A protein surface rich in glutamines and charged side chains poses a chemical problem: water already serves these groups well, so a binder must repay whatever solvation it takes away. The target here, a DUF4268 domain-containing protein from Gammaproteobacteria, presents such a site, built mostly from helices and a neighbouring loop. Nothing here is measured; structures and binding outcomes alike are computed.

Target sequence: MRVEIYIDCGDKLKNEQLFDRVFSEKNKIQTQIAQDLRWERLDNRRACRVAVYRDGDIDAETEILNEIRQWTIQWLLKFKEVFPPFIQRALL

Starting nanobody, numbered sequentially rather than by an antibody scheme: EVQLVESGGGLVQAGGSLRLSCVASGITLYNEIMAWYRQPPGNERDWVATIFLGQTSSADSVKGRFTVSRDNAKNTLYLQMNSLEPEDTATYYCWDMINDIWGQGTLVTVSS

Folding the sequences together gives this model.
Amino acid sequence: MRVEIYIDCGDKLKNEQLFDRVFSEKNKIQTQIAQDLRWERLDNRRACRVAVYRDGDIDAETEILNEIRQWTIQWLLKFKEVFPPFIQRALL
Amino acid sequence: EVQLVESGGGLVQAGGSLRLSCVASGITLYNEIMAWYRQPPGNERDWVATIFLGQTSSADSVKGRFTVSRDNAKNTLYLQMNSLEPEDTATYYCWDMINDIWGQGTLVTVSS
Repeated sequence: MRVEIYIDCGDKLKNEQLFDRVFSEKNKIQTQIAQDLRWERLDNRRACRVAVYRDGDIDAETEILNEIRQWTIQWLLKFKEVFPPFIQRALL
Repeated sequence: EVQLVESGGGLVQAGGSLRLSCVASGITLYNEIMAWYRQPPGNERDWVATIFLGQTSSADSVKGRFTVSRDNAKNTLYLQMNSLEPEDTATYYCWDMINDIWGQGTLVTVSS
């Protein structure tokens, strides 16, 4: 289970350049989001990814599934809040 | 009214341990995204560790040495700090991310 930003402008070199510029601010981003992020350049693919992961079992009890849903919503909201300024600067 | 009160700071020698506490009132911590931050003297506040719904995360600089945990019955957040280094000297704060509420902090001084 993960929440992610997926970087795909249609061009591998441009994706990697954008990823590298955002990655240069990793410490600021992780401080604002209060989370250790997985920075996955995915060198064998066109796109790049920055993600947060948790354990998740589709067969889990209803209460655990509700926790996974709450976790997902809150991290999606936090990604949407924190990442846009860094991405905008990296695109300039 | 929501309040967070940190305690457990003090002077400790390098290699030592401390446990910080953050007692919450006015909210139930269980469903909150709770975090520890620290502000070294003369520096910006840095993220240390986070707990949310039984999931934890920590900064690389403290991974393996610091553990965040929660006691739901006492409505208290903990930070267990082991193998302390002089670079860990800072004021430590707890933070409720959803409500954007900070405690007033507790000073940890690690002497060499």

At the start, the binder's framework residues Tyr37 and Trp47 cover target Thr31 and Ala34. In CDR2, Phe52 and Leu53 lie along the target helix bearing Glu67, Gln70, Trp71 and Gln74, while Met97 in CDR3 meets target Lys78. Each step makes one or two swaps in the running best.

## Step 1: I33V

As a result of I33V, much predicted affinity is lost. Binder Ile33, in CDR1, rests against target Gln74. Valine is only one carbon smaller, yet the variant has no reliable bound arrangement, suggesting that this position needs enough reach to meet the helix. Ile33 stays.

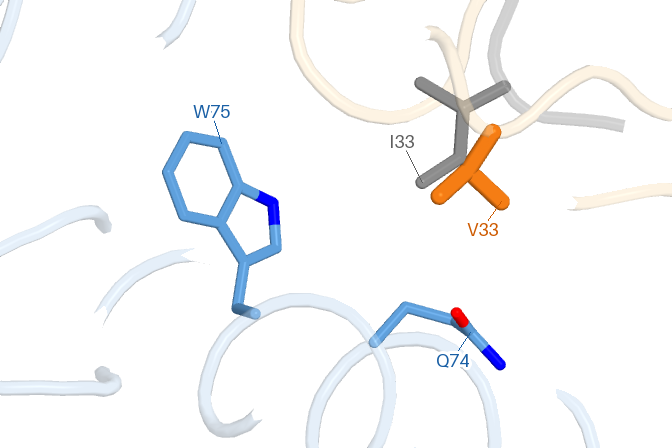
I33V near target Gln74 and Trp75, with the old side chain gray, the new one orange and target residues blue. Each close-up shows one of several predicted models, with close polar atoms joined by dashes; the text counts only contacts that most of the models share.

## Step 2: F52W and I98Y

Carrying F52W and I98Y, the binder is predicted to underperform the running best. Its Phe52 lies against target Gln70, Trp71 and Gln74, while its Ile98 grazes Gln74. Both swaps add bulk, but the variant's placement is uncertain and neither can be singled out. Both are dropped.

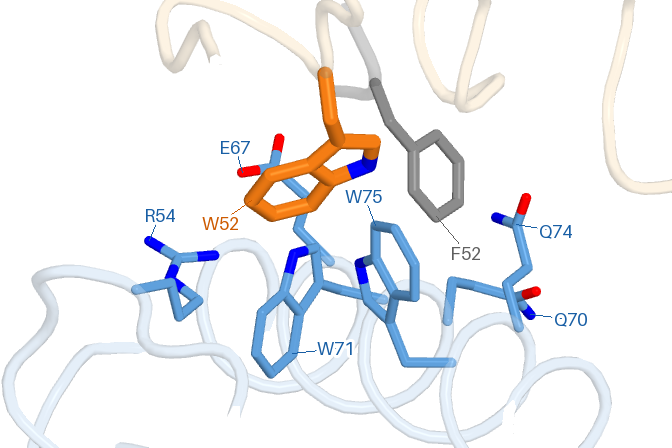
F52W among target residues including Gln70, Trp71 and Gln74.

## Step 3: L53Y

Following L53Y, the modelled complex shows improved binding. Tyrosine touches target Glu67 and Gln70 as leucine does, but a flat ring may cover their methylene groups better. Elsewhere, binder Thr50 and Met97 now reach target Trp75, and binder Ile98 settles against Gln74. This becomes the running best.

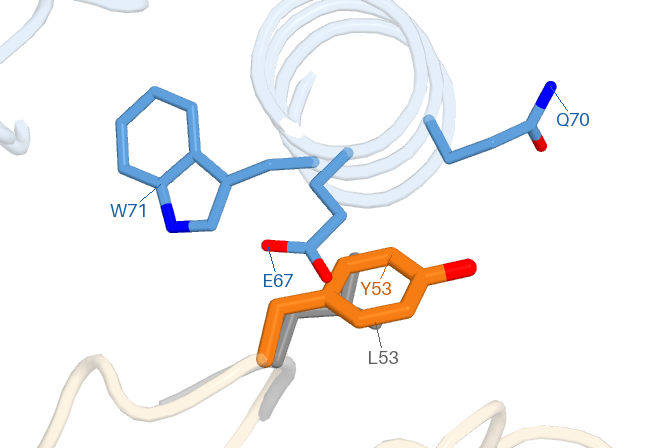
L53Y beside target Glu67, Gln70 and Trp71.

## Step 4: S58Y

After S58Y, the binder is expected to bind about as before. Ser58, in CDR2, only brushes target Asp36, and the much larger tyrosine does no more. The ring apparently finds nothing to lie on, and Ser58 stays.

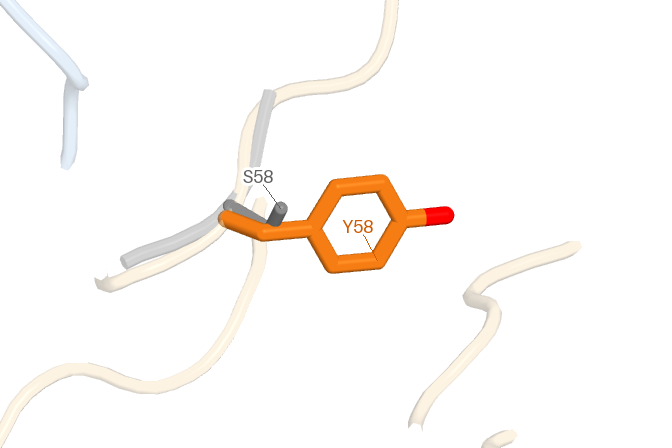
S58Y, with no target residue near enough to draw.

## Step 5: Y53F

Relative to the running best, Y53F leaves the predicted interaction about equally strong. Phenylalanine keeps the contacts with target Glu67 and Gln70, so the ring, rather than the hydroxyl, seems to supply tyrosine's advantage. The binder keeps Tyr53.

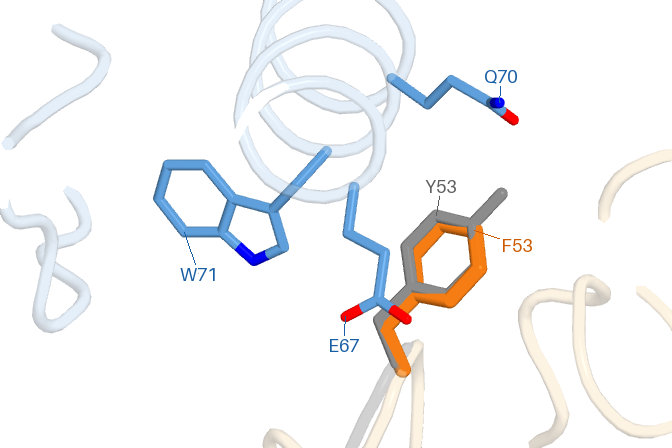
Y53F beside target Glu67, Gln70 and Trp71.

## Step 6: Q55W and M97Y

With Q55W and M97Y, predicted affinity falls sharply. Binder Gln55 leans on target Arg54 and hydrogen-bonds to target Asp55, while binder Met97 lies against Trp75 and Lys78. Replacing these flexible chains with rings leaves no dependable bound model. Crowding at either position is plausible, and neither swap is kept.

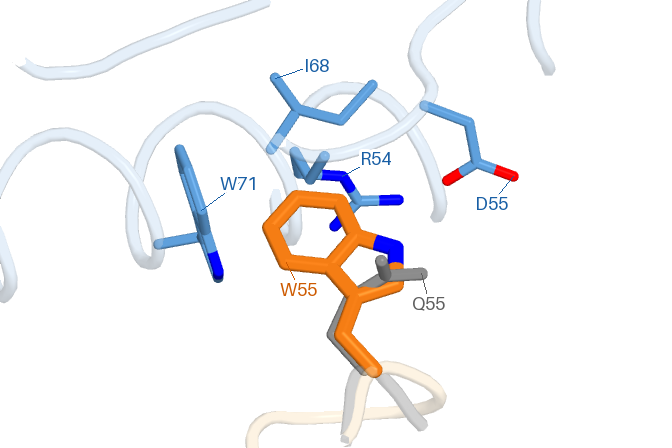
Q55W, laid onto the earlier design's pose, near target Arg54, Asp55 and Trp71.

## Step 7: Y53K

The binder carrying Y53K falls far short of the running best in predicted binding. Lysine hydrogen-bonds to target Gln70 but forms no salt bridge with Glu67, and the ring's packing is gone. Binder Ile33 and Thr50 also lose target Trp75. A hydrogen bond seems a poor substitute for that broad contact, so Tyr53 stays.

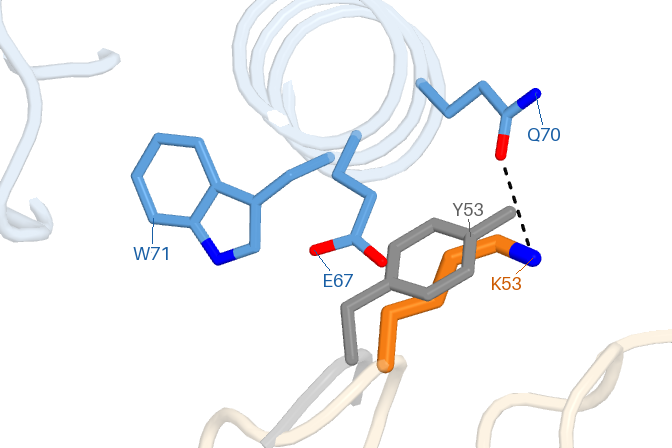
Y53K beside target Glu67, Gln70 and Trp71.

## Step 8: A35L

Following A35L, computed binding is severely impaired. Binder Ala35 makes only glancing contact with target Ala34, which might suggest space to fill. With leucine, however, the binder cannot be placed reliably, perhaps because the gap is too small for a branched chain. Ala35 stays.

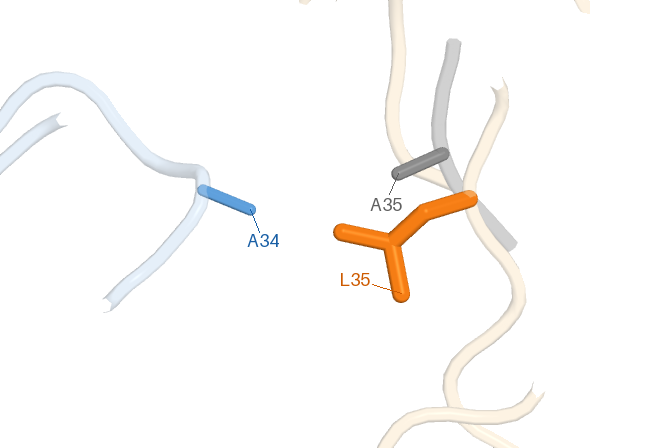
A35L next to target Ala34.

## Step 9: Y53R and Q55E

After Y53R and Q55E, the binder is expected to bind more loosely. Its Arg53 forms a salt bridge with target Glu67 but leaves Gln70; its Glu55 loses the hydrogen bond to target Asp55 and scarcely reaches Arg54. New backbone hydrogen bonds to target Gln74 appear, while binder Tyr30, Thr50 and Phe52 each give up contact. Charge pairing apparently fails to repay the rearrangement, and both swaps are dropped.

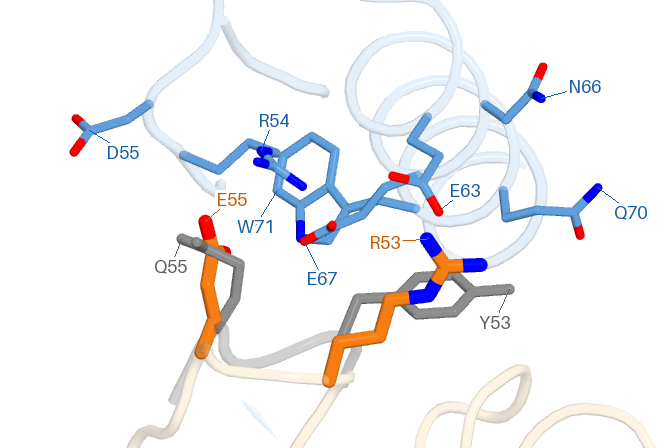
Y53R and Q55E near target Arg54, Asp55, Glu67 and Gln70.

## Step 10: I33W

Relative to the running best, I33W makes the modelled interaction neither clearly stronger nor weaker. Tryptophan retains target Gln74 and Trp75 and extends to Lys78. Binder Ser57 and Met97 also gain contact, but Tyr30 loses its hydrogen bond to target Glu67, and Thr50 and Phe52 lose some packing. Gains and losses seem to cancel, and Ile33 stays.

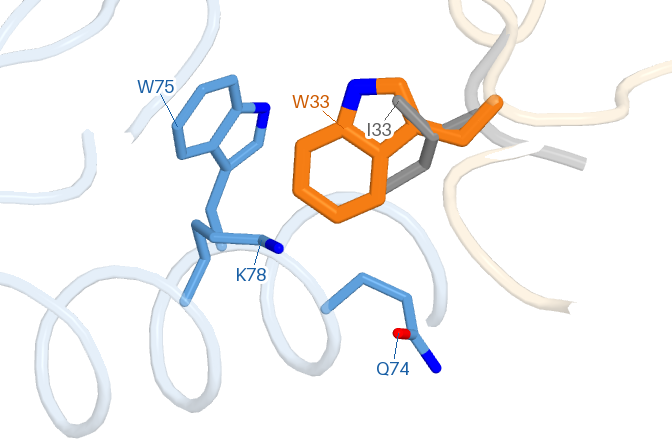
I33W beside target Gln74, Trp75 and Lys78.

## Step 11: Y53N and M97Y

As a result of Y53N and M97Y, predicted affinity drops steeply. The first swap removes the ring from target Glu67 and Gln70; the second puts a ring where methionine meets target Trp75 and Lys78. No trustworthy complex emerges, so the contacts cannot apportion the loss. Neither swap is kept.

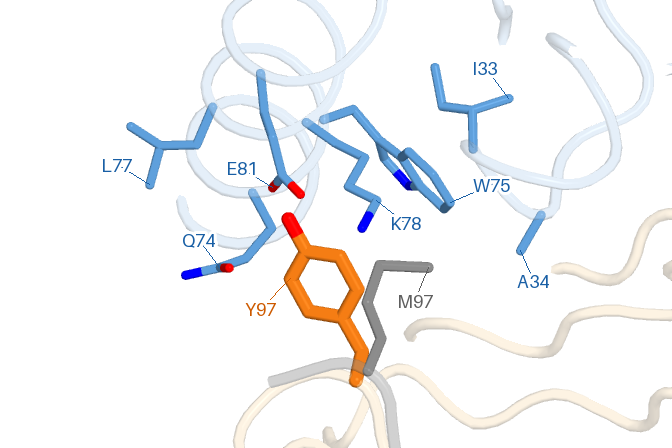
M97Y, laid onto the earlier design's pose, near target Ala34, Trp75 and Lys78.

## Step 12: T56K and D100K

Carrying T56K and D100K, the binder outperforms the running best in predicted binding. Neither original residue touches the target consistently, nor does Lys56, and Lys100 only skims target Glu81. Binder Met97 gains contact with target Ala34. The added positive charge may suit nearby acidic groups, but direct contacts explain little and neither swap earns the credit alone. Both are carried forward.

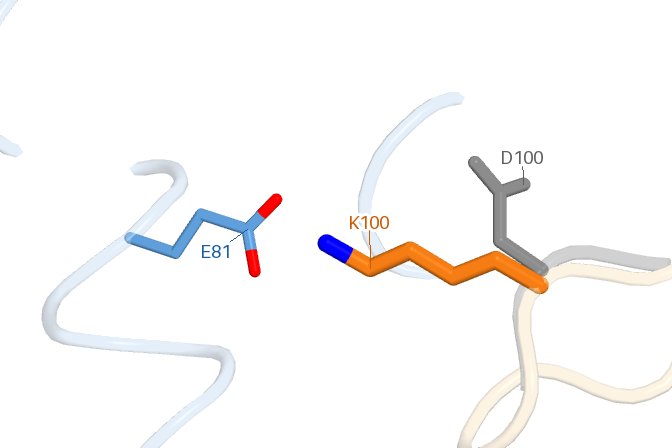
D100K near target Glu81.

## Step 13: S57K

Following S57K, the complex shows impaired predicted binding. Binder Ser57 hydrogen-bonds to target Gln35, whereas lysine merely rests against it, and binder Tyr30 loses its packing against Glu67. A short hydrogen-bonding group appears more useful here than another positive charge. Ser57 stays.

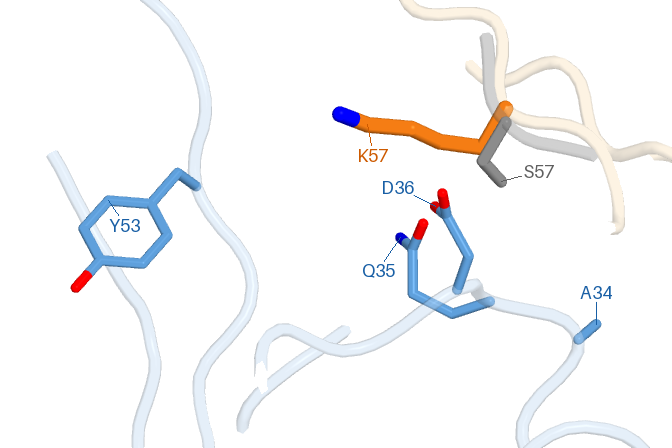
S57K near the target's Ala34, Gln35, Asp36 and Tyr53.

## Step 14: T50I and Q55E

After T50I and Q55E, the binder is expected to bind far more loosely. Isoleucine lacks the hydroxyl with which binder Thr50 can bond to the backbone of target Ala34, and glutamate brings negative charge toward target Asp55. Either could hurt, but the bound geometry is too uncertain to tell. Both are dropped.

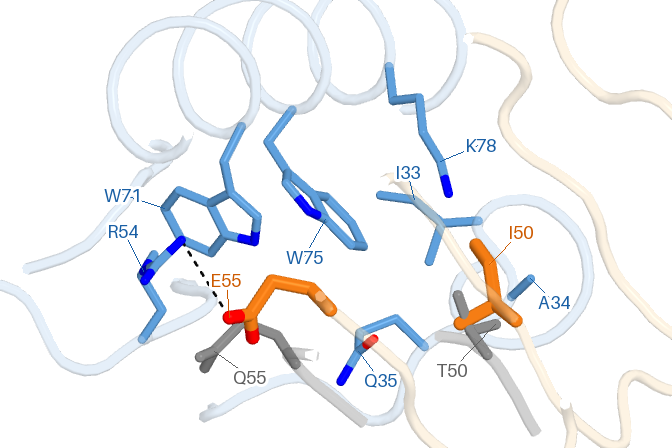
T50I and Q55E near target Ala34, Arg54, Trp71 and Trp75.

## Step 15: M97Q

Relative to the running best, M97Q makes the predicted interaction stronger. Methionine touches target Ala34, Trp75 and Lys78, whereas glutamine keeps only Lys78, so packing does not explain the gain. A polar amide may be better suited to the surroundings of a charged lysine. Gln97 joins the running best.

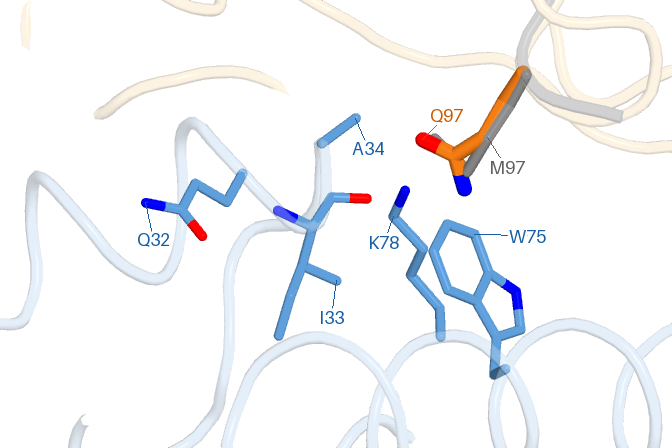
M97Q near target Ala34, Trp75 and Lys78.

## Step 16: F52W and Q97L

With F52W and Q97L, much computed affinity is lost. Binder Trp52 keeps phenylalanine's partners, while Leu97 trades target Lys78 for Trp75. Binder Tyr30 lets go of target Glu67, and Thr50 of Trp75. F52W also features in the loss at step 2, which casts suspicion on it without isolating it. Neither swap is kept.

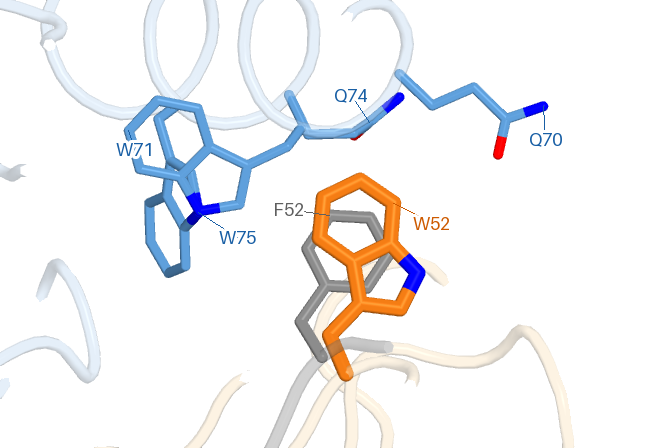
F52W beside target Gln70, Trp71, Gln74 and Trp75.

## Step 17: Y53N and Q55I

The binder carrying Y53N and Q55I is predicted to underperform the running best. Its Asn53 hydrogen-bonds to target Glu67 but leaves Gln70, while Ile55 still rests on target Arg54. CDR1 gains backbone hydrogen bonds to target Gln74, yet binder Phe52 loses that residue and binder Asp60 loses its salt bridge with Lys26. As in step 9, new polar contacts seem not to cover the cost, and both swaps are dropped.

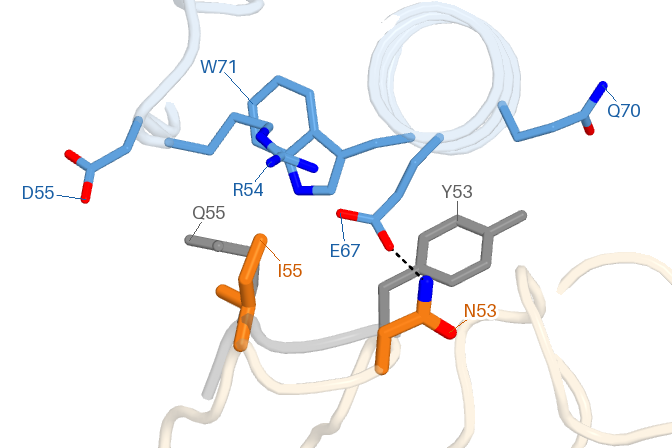
Y53N and Q55I near target Arg54, Asp55, Glu67 and Gln70.

## Step 18: Y53L and S58Y

Following Y53L and S58Y, modelled binding is impaired. Binder Leu53 touches target Trp71 as well as Glu67 and Gln70, and binder Phe52 gains Trp75, while Tyr58 only grazes target Asp36. Given steps 3 and 4, losing the ring at position 53 is the likelier cause, despite the added contacts. Neither swap is kept.

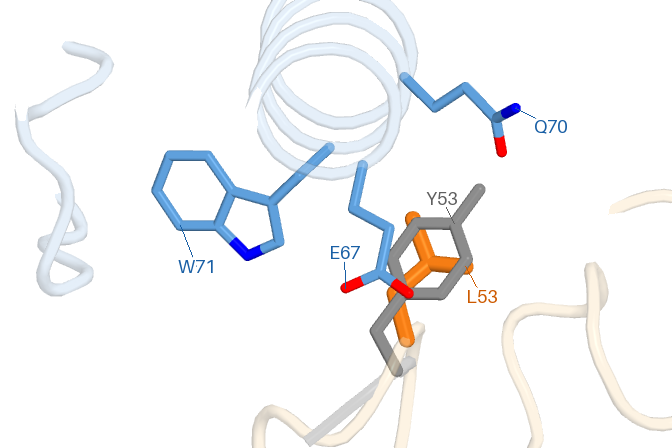
Y53L beside target Glu67, Gln70 and Trp71.

## What the target wants

The overall best comes from step 15. It carries L53Y, T56K, M97Q and D100K, and is predicted to bind far better than the start, with a confidently modelled interface.

Final sequence: EVQLVESGGGLVQAGGSLRLSCVASGITLYNEIMAWYRQPPGNERDWVATIFYGQKSSADSVKGRFTVSRDNAKNTLYLQMNSLEPEDTATYYCWDQINKIWGQGTLVTVSS

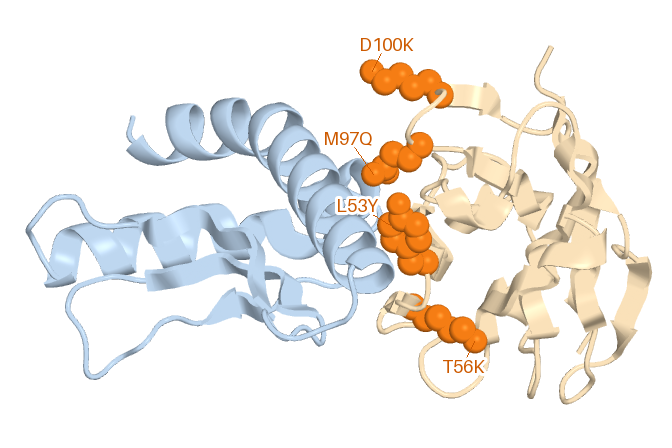
The final complex, with the target pale blue, the binder pale orange and the side chains that differ from the start as orange spheres.

The predictions favor aromatic rings along the target helix from Glu67 to Gln74: the binder's Phe52, tyrosine or phenylalanine at 53, and Tyr30 hydrogen-bonding to Glu67. Binder position 33 appears to need a sizeable nonpolar side chain against target Gln74 and Trp75, with isoleucine and tryptophan both serving.

Binder Tyr37 and Trp47 cover the target stretch from Thr31 to Asp36, and binder Asp60 and Lys63 form salt bridges with target Lys26 and Asp36, though no step tests these positions. The predictions also favor modest polar side chains on the binder: serine at 57 and glutamine at 97, plus Thr50 and Gln55 on the weaker evidence of paired swaps. Lysines at 56 and 100 are favored as a pair.

The predictions disfavor valine at binder position 33, leucine at 35, lysine at 57 and loss of the ring at 53. Tryptophan at 52 or 55 and tyrosine at 97 also look unfavorable, although each appears only alongside another swap. Overall, they favor keeping the aromatic packing and existing hydrogen bonds over trading them for new contacts.